# Mutating a minibinder against phosphoserine phosphatase

The target was phosphoserine phosphatase from Rhodomicrobium, an enzyme that converts phosphoserine to serine. The site was a largely helical surface bordered by strands and loops, with nonpolar residues lying beside a lysine and an arginine.

Target sequence: MDIAITLTAAPESKDLLLGLSAQLQRDLNGDLEFGWLSEGEALDLILALAPEEKVAAADLKATVAAALGDAHVDFCVQPAQGRRKRMLIADMDSTIIAQECLDEMADFAGIKPQIAALTERAMRGELDFADALRERIALLRGMPKTELSRVLAERITLNRGAQALVETMNAHRGHTVLVSGGFTYFTRAVGGMAGFAKNRANQFIWEDGKLAGVEEPILGREAKLAALNDEATANGLSPEDVIAVGDGANDLSMLKAAGLGVAYRAKPVVAAEADAQVLHTELTTLLFFQGYKREDFVTSIT

Starting minibinder, 77 residues: PPISVVSDDDDDDLEFEIFGRILSEEEFIEKMEEYENLDQSTPLSEFFPGFPAPNEPDFLEFFIALFDEYDDVEENR

Folding the sequences together gives this model.
């Protein structure tokens, strides 16, 4: 069985990456096959294991993490076979986009402290997700759609590499899905900007051009995992064919179900539960983890 | 404007001008439903010739305008 160890760093990190690869050659005491995915940016080390060798992926991951130390390098340890995934499922807020949409709406409405207080109560388990969402939207009731259009146009930005990630997987017959505990008003536009095939989120209710509420039933805590299963099944895939990315604890069931679950700029407790993380690099690292070379990327996006 | 509501020869009928092409309300609804029901990785320019690509400067402005018209039509159905 071949194990792929992928290292990614900021561009022009050739000396750093070569030094770390030499360290791993020594530490793993193996005949690792080296290859650039992007010179100075991303590399593979392929470890061939004999059929009788039983090395847990967690043990290799810990060895690689120890060798990397505090280096500004992201990494993934996985079976080489099957690492190019057929489906991407991605969380929107703080993952595909740099912001939290409800926080930006709250800032425009001048009620950011009130919204933050409800969010904190929900994070402490004092409100369930659906009740917290209803209460936050109730505080925003009456917000004109023209102001939501301004939030979208003025405050929402794709994280670096988002378009390249999505469009590259689309070009290589991937299925791409954007999910959110938020709202289709945002996910439809963010999905269009990044090139996602599908999006799934809650629906706003409008009254006289103003925010009035949330359509029931509210998509709950399990909605992201359900979206993963539904979209995989609809495309003749299993969860093993899926790469998932998210930043928060509310993504963990989705991340753990996917064949490769990636924590993006997440807190350590969330990252520890994922298969890999992106902490130092951009969303295009998800392509490198799948074995794409930079020349395979779709460059029409910038 | 690249996306606007216009009159036809019969003042009772709504039409939509989208990047210089005139669509009836029914045609507009059909194209929007086709876009939403298809794999949305298909560029909007395949449904509305002239619509900018996602990396062009005015994409989001025109996306918002397009969906504002569609939301209005859906509200009145």

All structures and outcomes here were predicted computationally, and none was tested experimentally.

At the start, the binder's second helix lay across target Leu152, Arg188 and Met193, while a binder loop met target Ala197. Each step mutated the incumbent, meaning the best binder so far. Residues numbered above 77 always belong to the target.

1. N55L, F67W and D71S came together. Binder Asn55 had touched target Ser300 and Ile301, Phe67 had rested on Arg188, and Asp71 had formed salt bridges with Lys145 and Arg188. In this binder, the mutations severely impaired predicted binding. No reliable pose emerged. Lost charge pairing may have contributed, though no mutation was isolated.

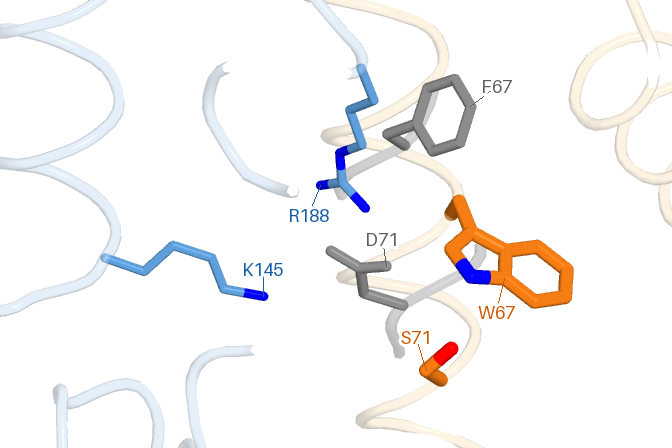
F67W and D71S overlaid on the earlier pose near target Lys145 and Arg188, with old side chains gray, new ones orange and target residues blue. The close-ups each come from a single predicted structure, whose polar contacts are dashed; the description keeps to bonds found in a majority of the models.

2. F63L replaced a second-helix ring that lay against target Arg188 and Ala189. Predicted affinity was badly compromised, and the binder's placement became uncertain. Leucine is also hydrophobic, so the ring's size or flat shape probably mattered.

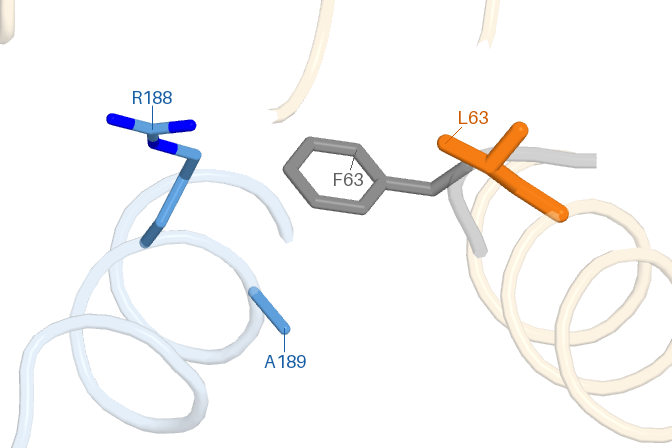
F63L beside target Arg188 and Ala189.

3. Q40H changed a loop glutamine that hydrogen-bonded to target Asn199 and, backbone to backbone, to Ala197. It was a roughly neutral change for modelled binding, and the incumbent stayed. Histidine kept the Ala197 contacts but lost the Asn199 bond, suggesting that bond was dispensable.

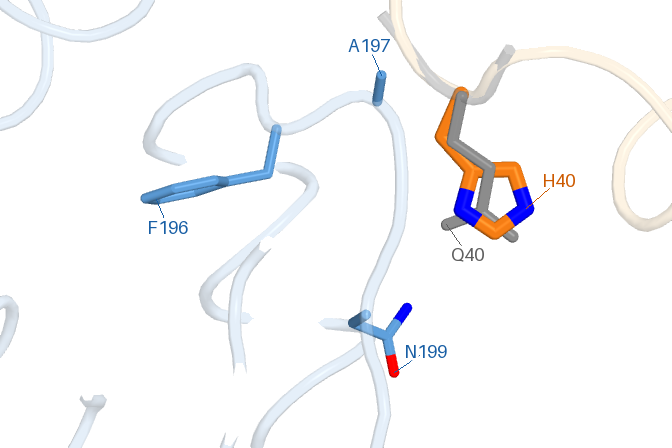
Q40H with target Phe196, Ala197 and Asn199.

4. D68N altered a second-helix aspartate that only grazed target Lys145 and Ser149. Against the incumbent, its predicted binding was judged better, and it was carried forward. Asn68 leaned on Lys145 and hydrogen-bonded to Ser149. Binder Asp72 also gained a salt bridge to Lys145, and Glu75 a hydrogen bond to the Asp208 backbone. A neutral amide, able to donate and accept hydrogen bonds, may have seated this acidic stretch better.

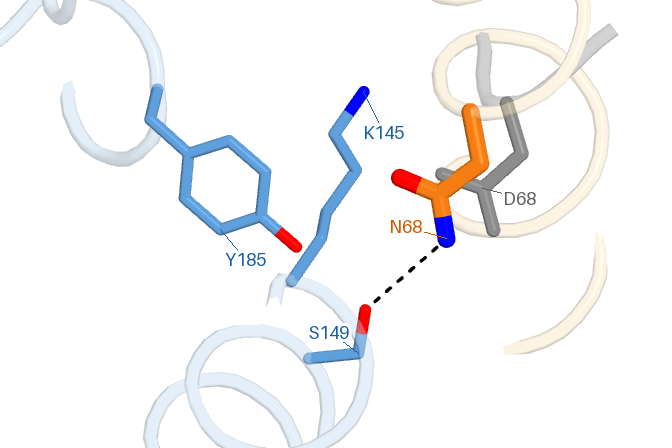
D68N among target Lys145, Ser149 and Tyr185.

5. L60F, F63M and E75L all fell in the second helix. Leu60 had touched target Leu152 and Met193, Phe63 had met Arg188 and Ala189, and Glu75 had reached Trp206 and Asp208. Together they greatly impaired computed binding. Phe60 added contact with Ala189, but Met63 left Arg188, Leu75 lost the backbone bond, and contacts elsewhere loosened. Extra hydrophobicity apparently could not replace the original fit.

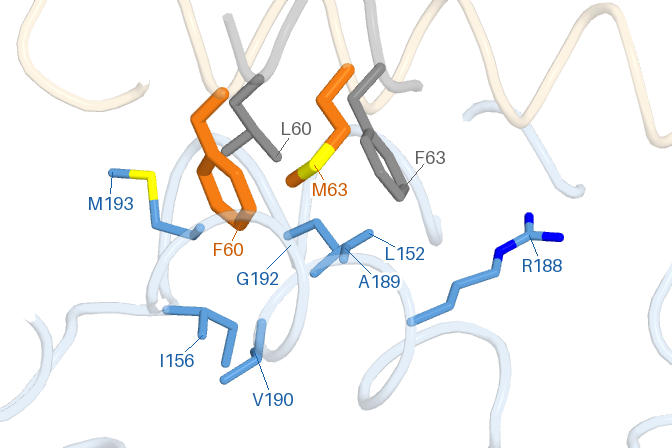
L60F and F63M near target Leu152, Arg188, Ala189 and Met193.

6. F67N put a small amide where a ring had covered target Arg188. Expected affinity was compromised. Asn67 still touched Arg188, but binder Leu60 lost Leu152 and Asp71 lost its bridge to Lys145. The ring may have helped position the whole helix.

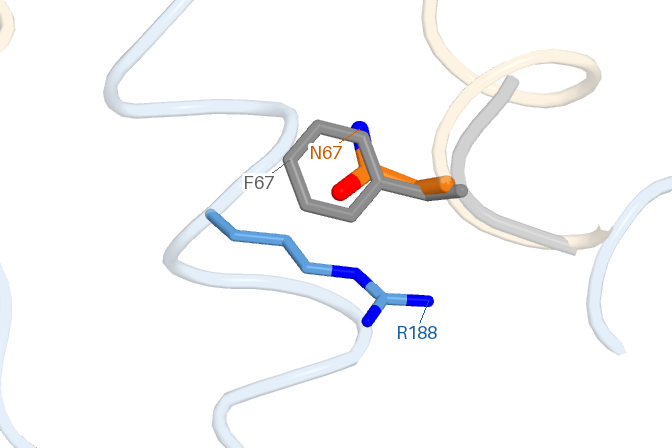
F67N against target Arg188.

7. E75D shortened the glutamate that lay on target Trp206 and bonded to the Asp208 backbone. It was a major setback for predicted binding, leaving no trustworthy pose. Since the charge was unchanged, reach was the likely problem.

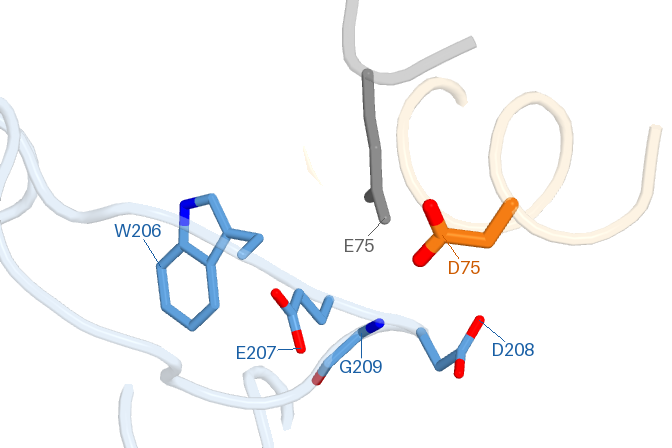
E75D overlaid on the earlier pose near target Trp206 and Asp208.

8. Q40M, A53E and N68D changed residues that touched target Ala197 and Asn199, Thr302, and Lys145 and Ser149, respectively. Modelled binding was judged about equivalent, so the incumbent remained. Met40 kept the backbone bond, Glu53 had no lasting contact, and the contacts gained in step 4 faded. Those losses do not explain the even result, though the mutations may have offset one another.

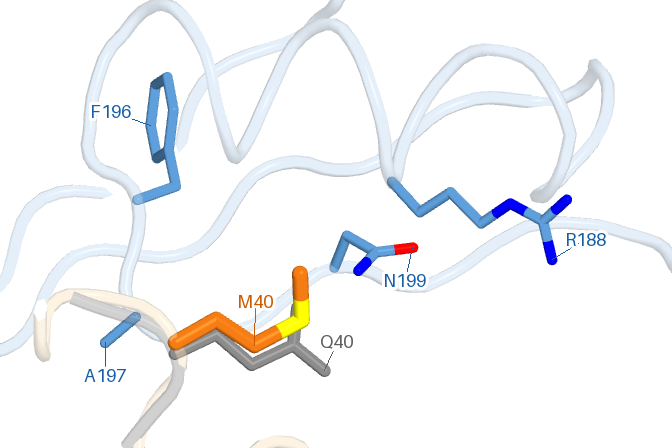
Q40M near target Arg188, Ala197 and Asn199.

9. Q40M was combined with D71M and D72E. Gln40 had bonded to target Ala197 and Asn199, both aspartates had paired with Lys145, and Asp71 also with Arg188. The set sharply impaired predicted binding and gave no dependable pose. With Met40 tolerated in step 8, disturbed salt bridges were the likelier cause.

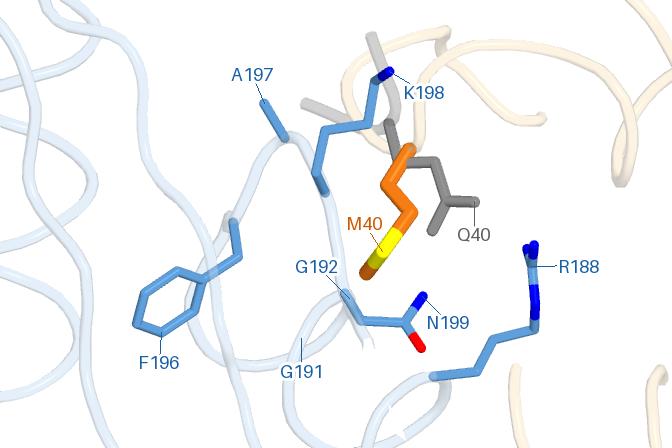
Q40M with target Arg188, Gly191, Ala197 and Asn199.

10. F67K swapped the ring on target Arg188 for lysine. Computed affinity was heavily compromised, and the binder could not be placed confidently. Like asparagine, lysine removed the ring, but it also brought positive charge toward arginine, which may explain the larger loss.

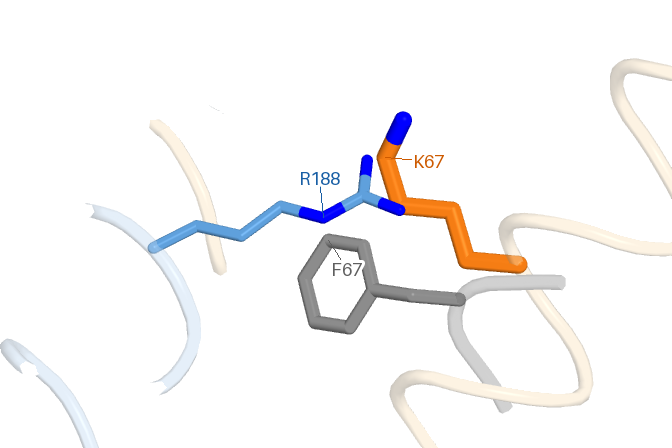
F67K overlaid on the earlier pose beside target Arg188.

11. I64V, D71H and E75D changed the isoleucine on target Ser149, Leu152 and Ala153, the aspartate bridging Lys145 and Arg188, and the glutamate at Trp206 and Asp208. This was a large setback for modelled binding, with no convincing pose. E75D had been very damaging alone, so little could be learned about the others.

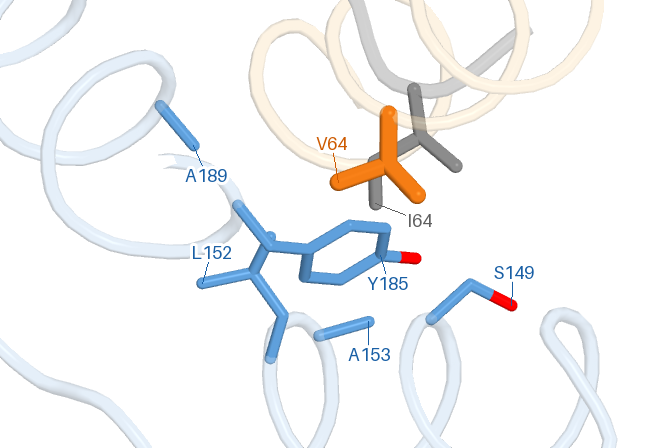
I64V near target Ser149, Leu152 and Ala153.

12. L38D, F59V and N68M came next. First-helix Leu38 had brushed target Ala197 and Lys198, Phe59 had covered Gly192 and Met193, and Asn68 had engaged Lys145 and Ser149. Predicted binding was judged far worse than the incumbent's, and the pose was unresolved. Losing the ring, losing the amide or adding charge could each have contributed.

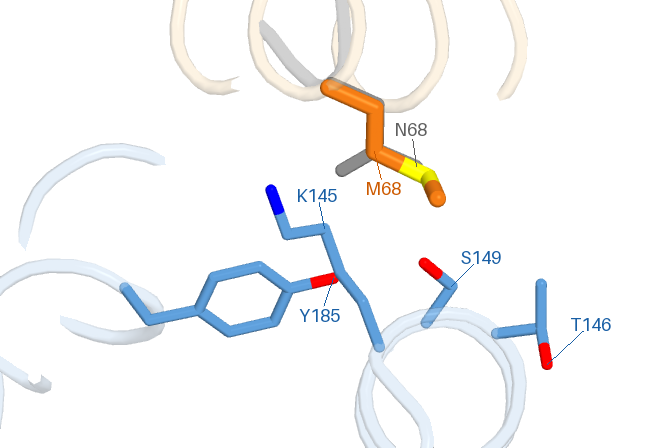
N68M overlaid on the earlier pose near target Lys145, Ser149 and Tyr185.

13. A53H enlarged a loop alanine resting against the target's last residue, Thr302. It strongly impaired expected binding, and no reliable complex emerged. The ring may have fitted poorly, but glutamate was tolerated here in step 8, so size alone was an incomplete explanation.

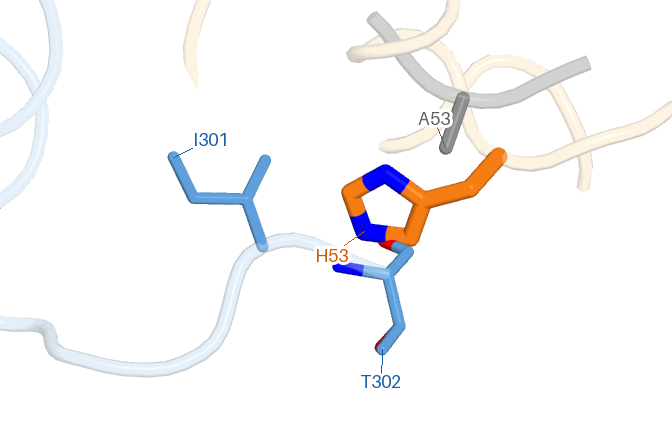
A53H overlaid on the earlier pose beside target Ile301 and Thr302.

14. Q40M, S41R and E74L changed the glutamine at target Ala197 and Asn199, a loop serine skimming Asn170 and Gly195 to Ala197, and a second-helix glutamate without stable contacts. Predicted affinity improved, making this the incumbent. Met40 kept its backbone bond and spread over Arg188, Gly191 and Ala197 to Asn199. Arg41 hydrogen-bonded to Asn170 and the Gly174 backbone, while Leu74 stayed off the interface. Binder Asn55 lost Ile301 and Asp71 lost its Lys145 bridge. The loop's added reach plausibly outweighed those losses, though no single mutation could be credited.

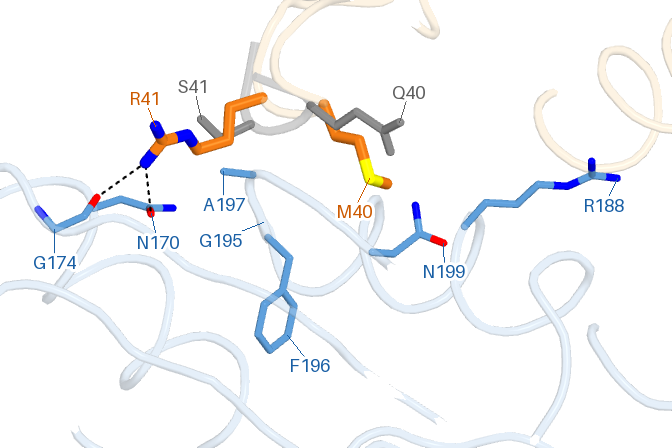
Q40M and S41R with target Asn170, Gly174, Arg188 and Ala197.

15. S7G and E36L altered a loop serine and a first-helix glutamate, neither in lasting contact with the target. The pair was an improvement for computed binding and was kept. Gly7 stayed clear of the target and Leu36 only brushed Arg188, while binder Asn55 regained Ile301 and Met40 lost Lys198. These small shifts did not clearly explain the gain.

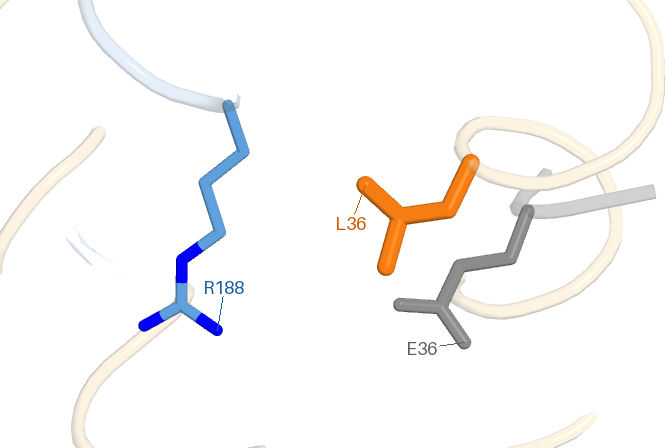
E36L near target Arg188.

16. D39N, R41H and D71L changed a loop aspartate grazing target Ala197, the arginine bonded to Asn170 and Gly174, and the aspartate paired with Arg188. Modelled binding was judged far worse. The binder shifted, with Asn39 off the target, His41 touching only Ala197, and Leu71 lying against Lys145, Tyr185 and Trp206. The new packing probably could not repay the lost hydrogen bonds and salt bridge.

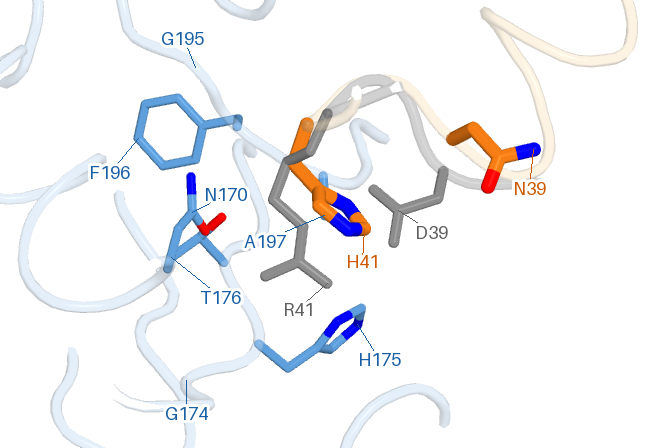
R41H and D39N near target Asn170, Gly174 and Ala197.

17. N37S, N55L and E75R replaced a first-helix asparagine skimming target Lys198, a loop asparagine on Ile301, and the glutamate along Trp206 to Asp208. They severely impaired predicted binding, leaving no credible pose. Arginine might seem suited to acidic Glu207 and Asp208, but it may have sacrificed the backbone bond. The other mutations could also have been responsible.

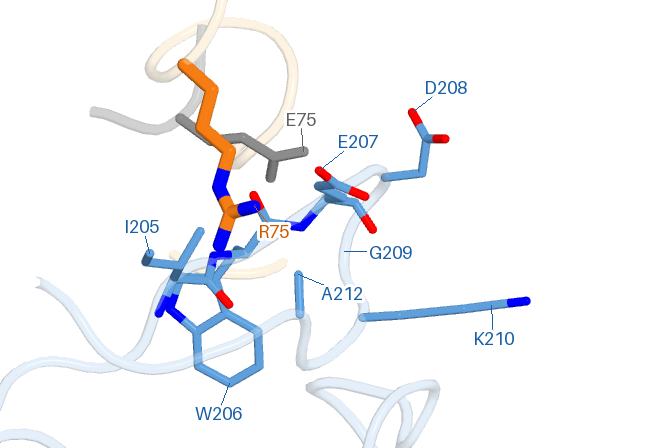
E75R overlaid on the earlier pose near target Trp206, Glu207 and Asp208.

The best design came from step 15 and carried S7G, E36L, Q40M, S41R, D68N and E74L. Its predicted binding was far better than the starting design's, and its interface was modelled with confidence.

Final sequence: PPISVVGDDDDDDLEFEIFGRILSEEEFIEKMEEYLNLDMRTPLSEFFPGFPAPNEPDFLEFFIALFNEYDDVLENR

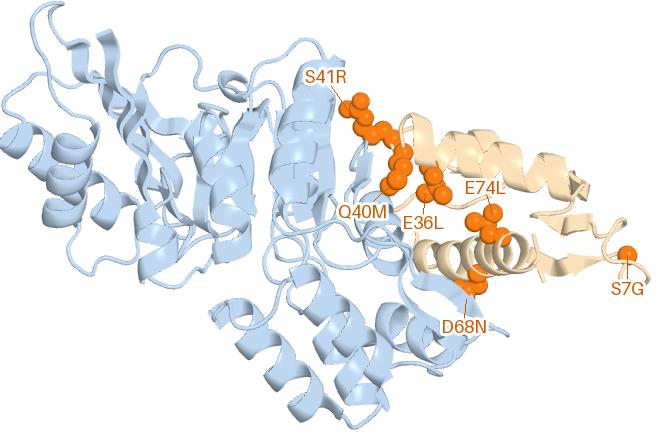
The final complex, with the target pale blue, the binder pale orange and side chains that differ from the start as orange spheres.

For this target, the predictions favored a binder helix with a hydrophobic face: Phe59, Leu60 and Ile64 over target Leu152, Gly192 and Met193, and aromatic rings at 63 and 67 against Arg188. Further along, they favored a neutral amide at 68 near target Ser149, aspartates at 71 and 72 facing Arg188 and Lys145, and a glutamate at 75 long enough to reach the Asp208 backbone. In the binder loop, they favored methionine at 40, with its backbone bonded to target Ala197, alongside a long hydrogen-bond donor at 41 for Asn170 and Gly174.

Single mutations supported the preferences at 63, 67, 68 and 75, while the rest relied on contacts and combined changes. The predictions argued against removing the rings at 63 or 67, putting positive charge at 67, shortening Glu75 or placing histidine at 53.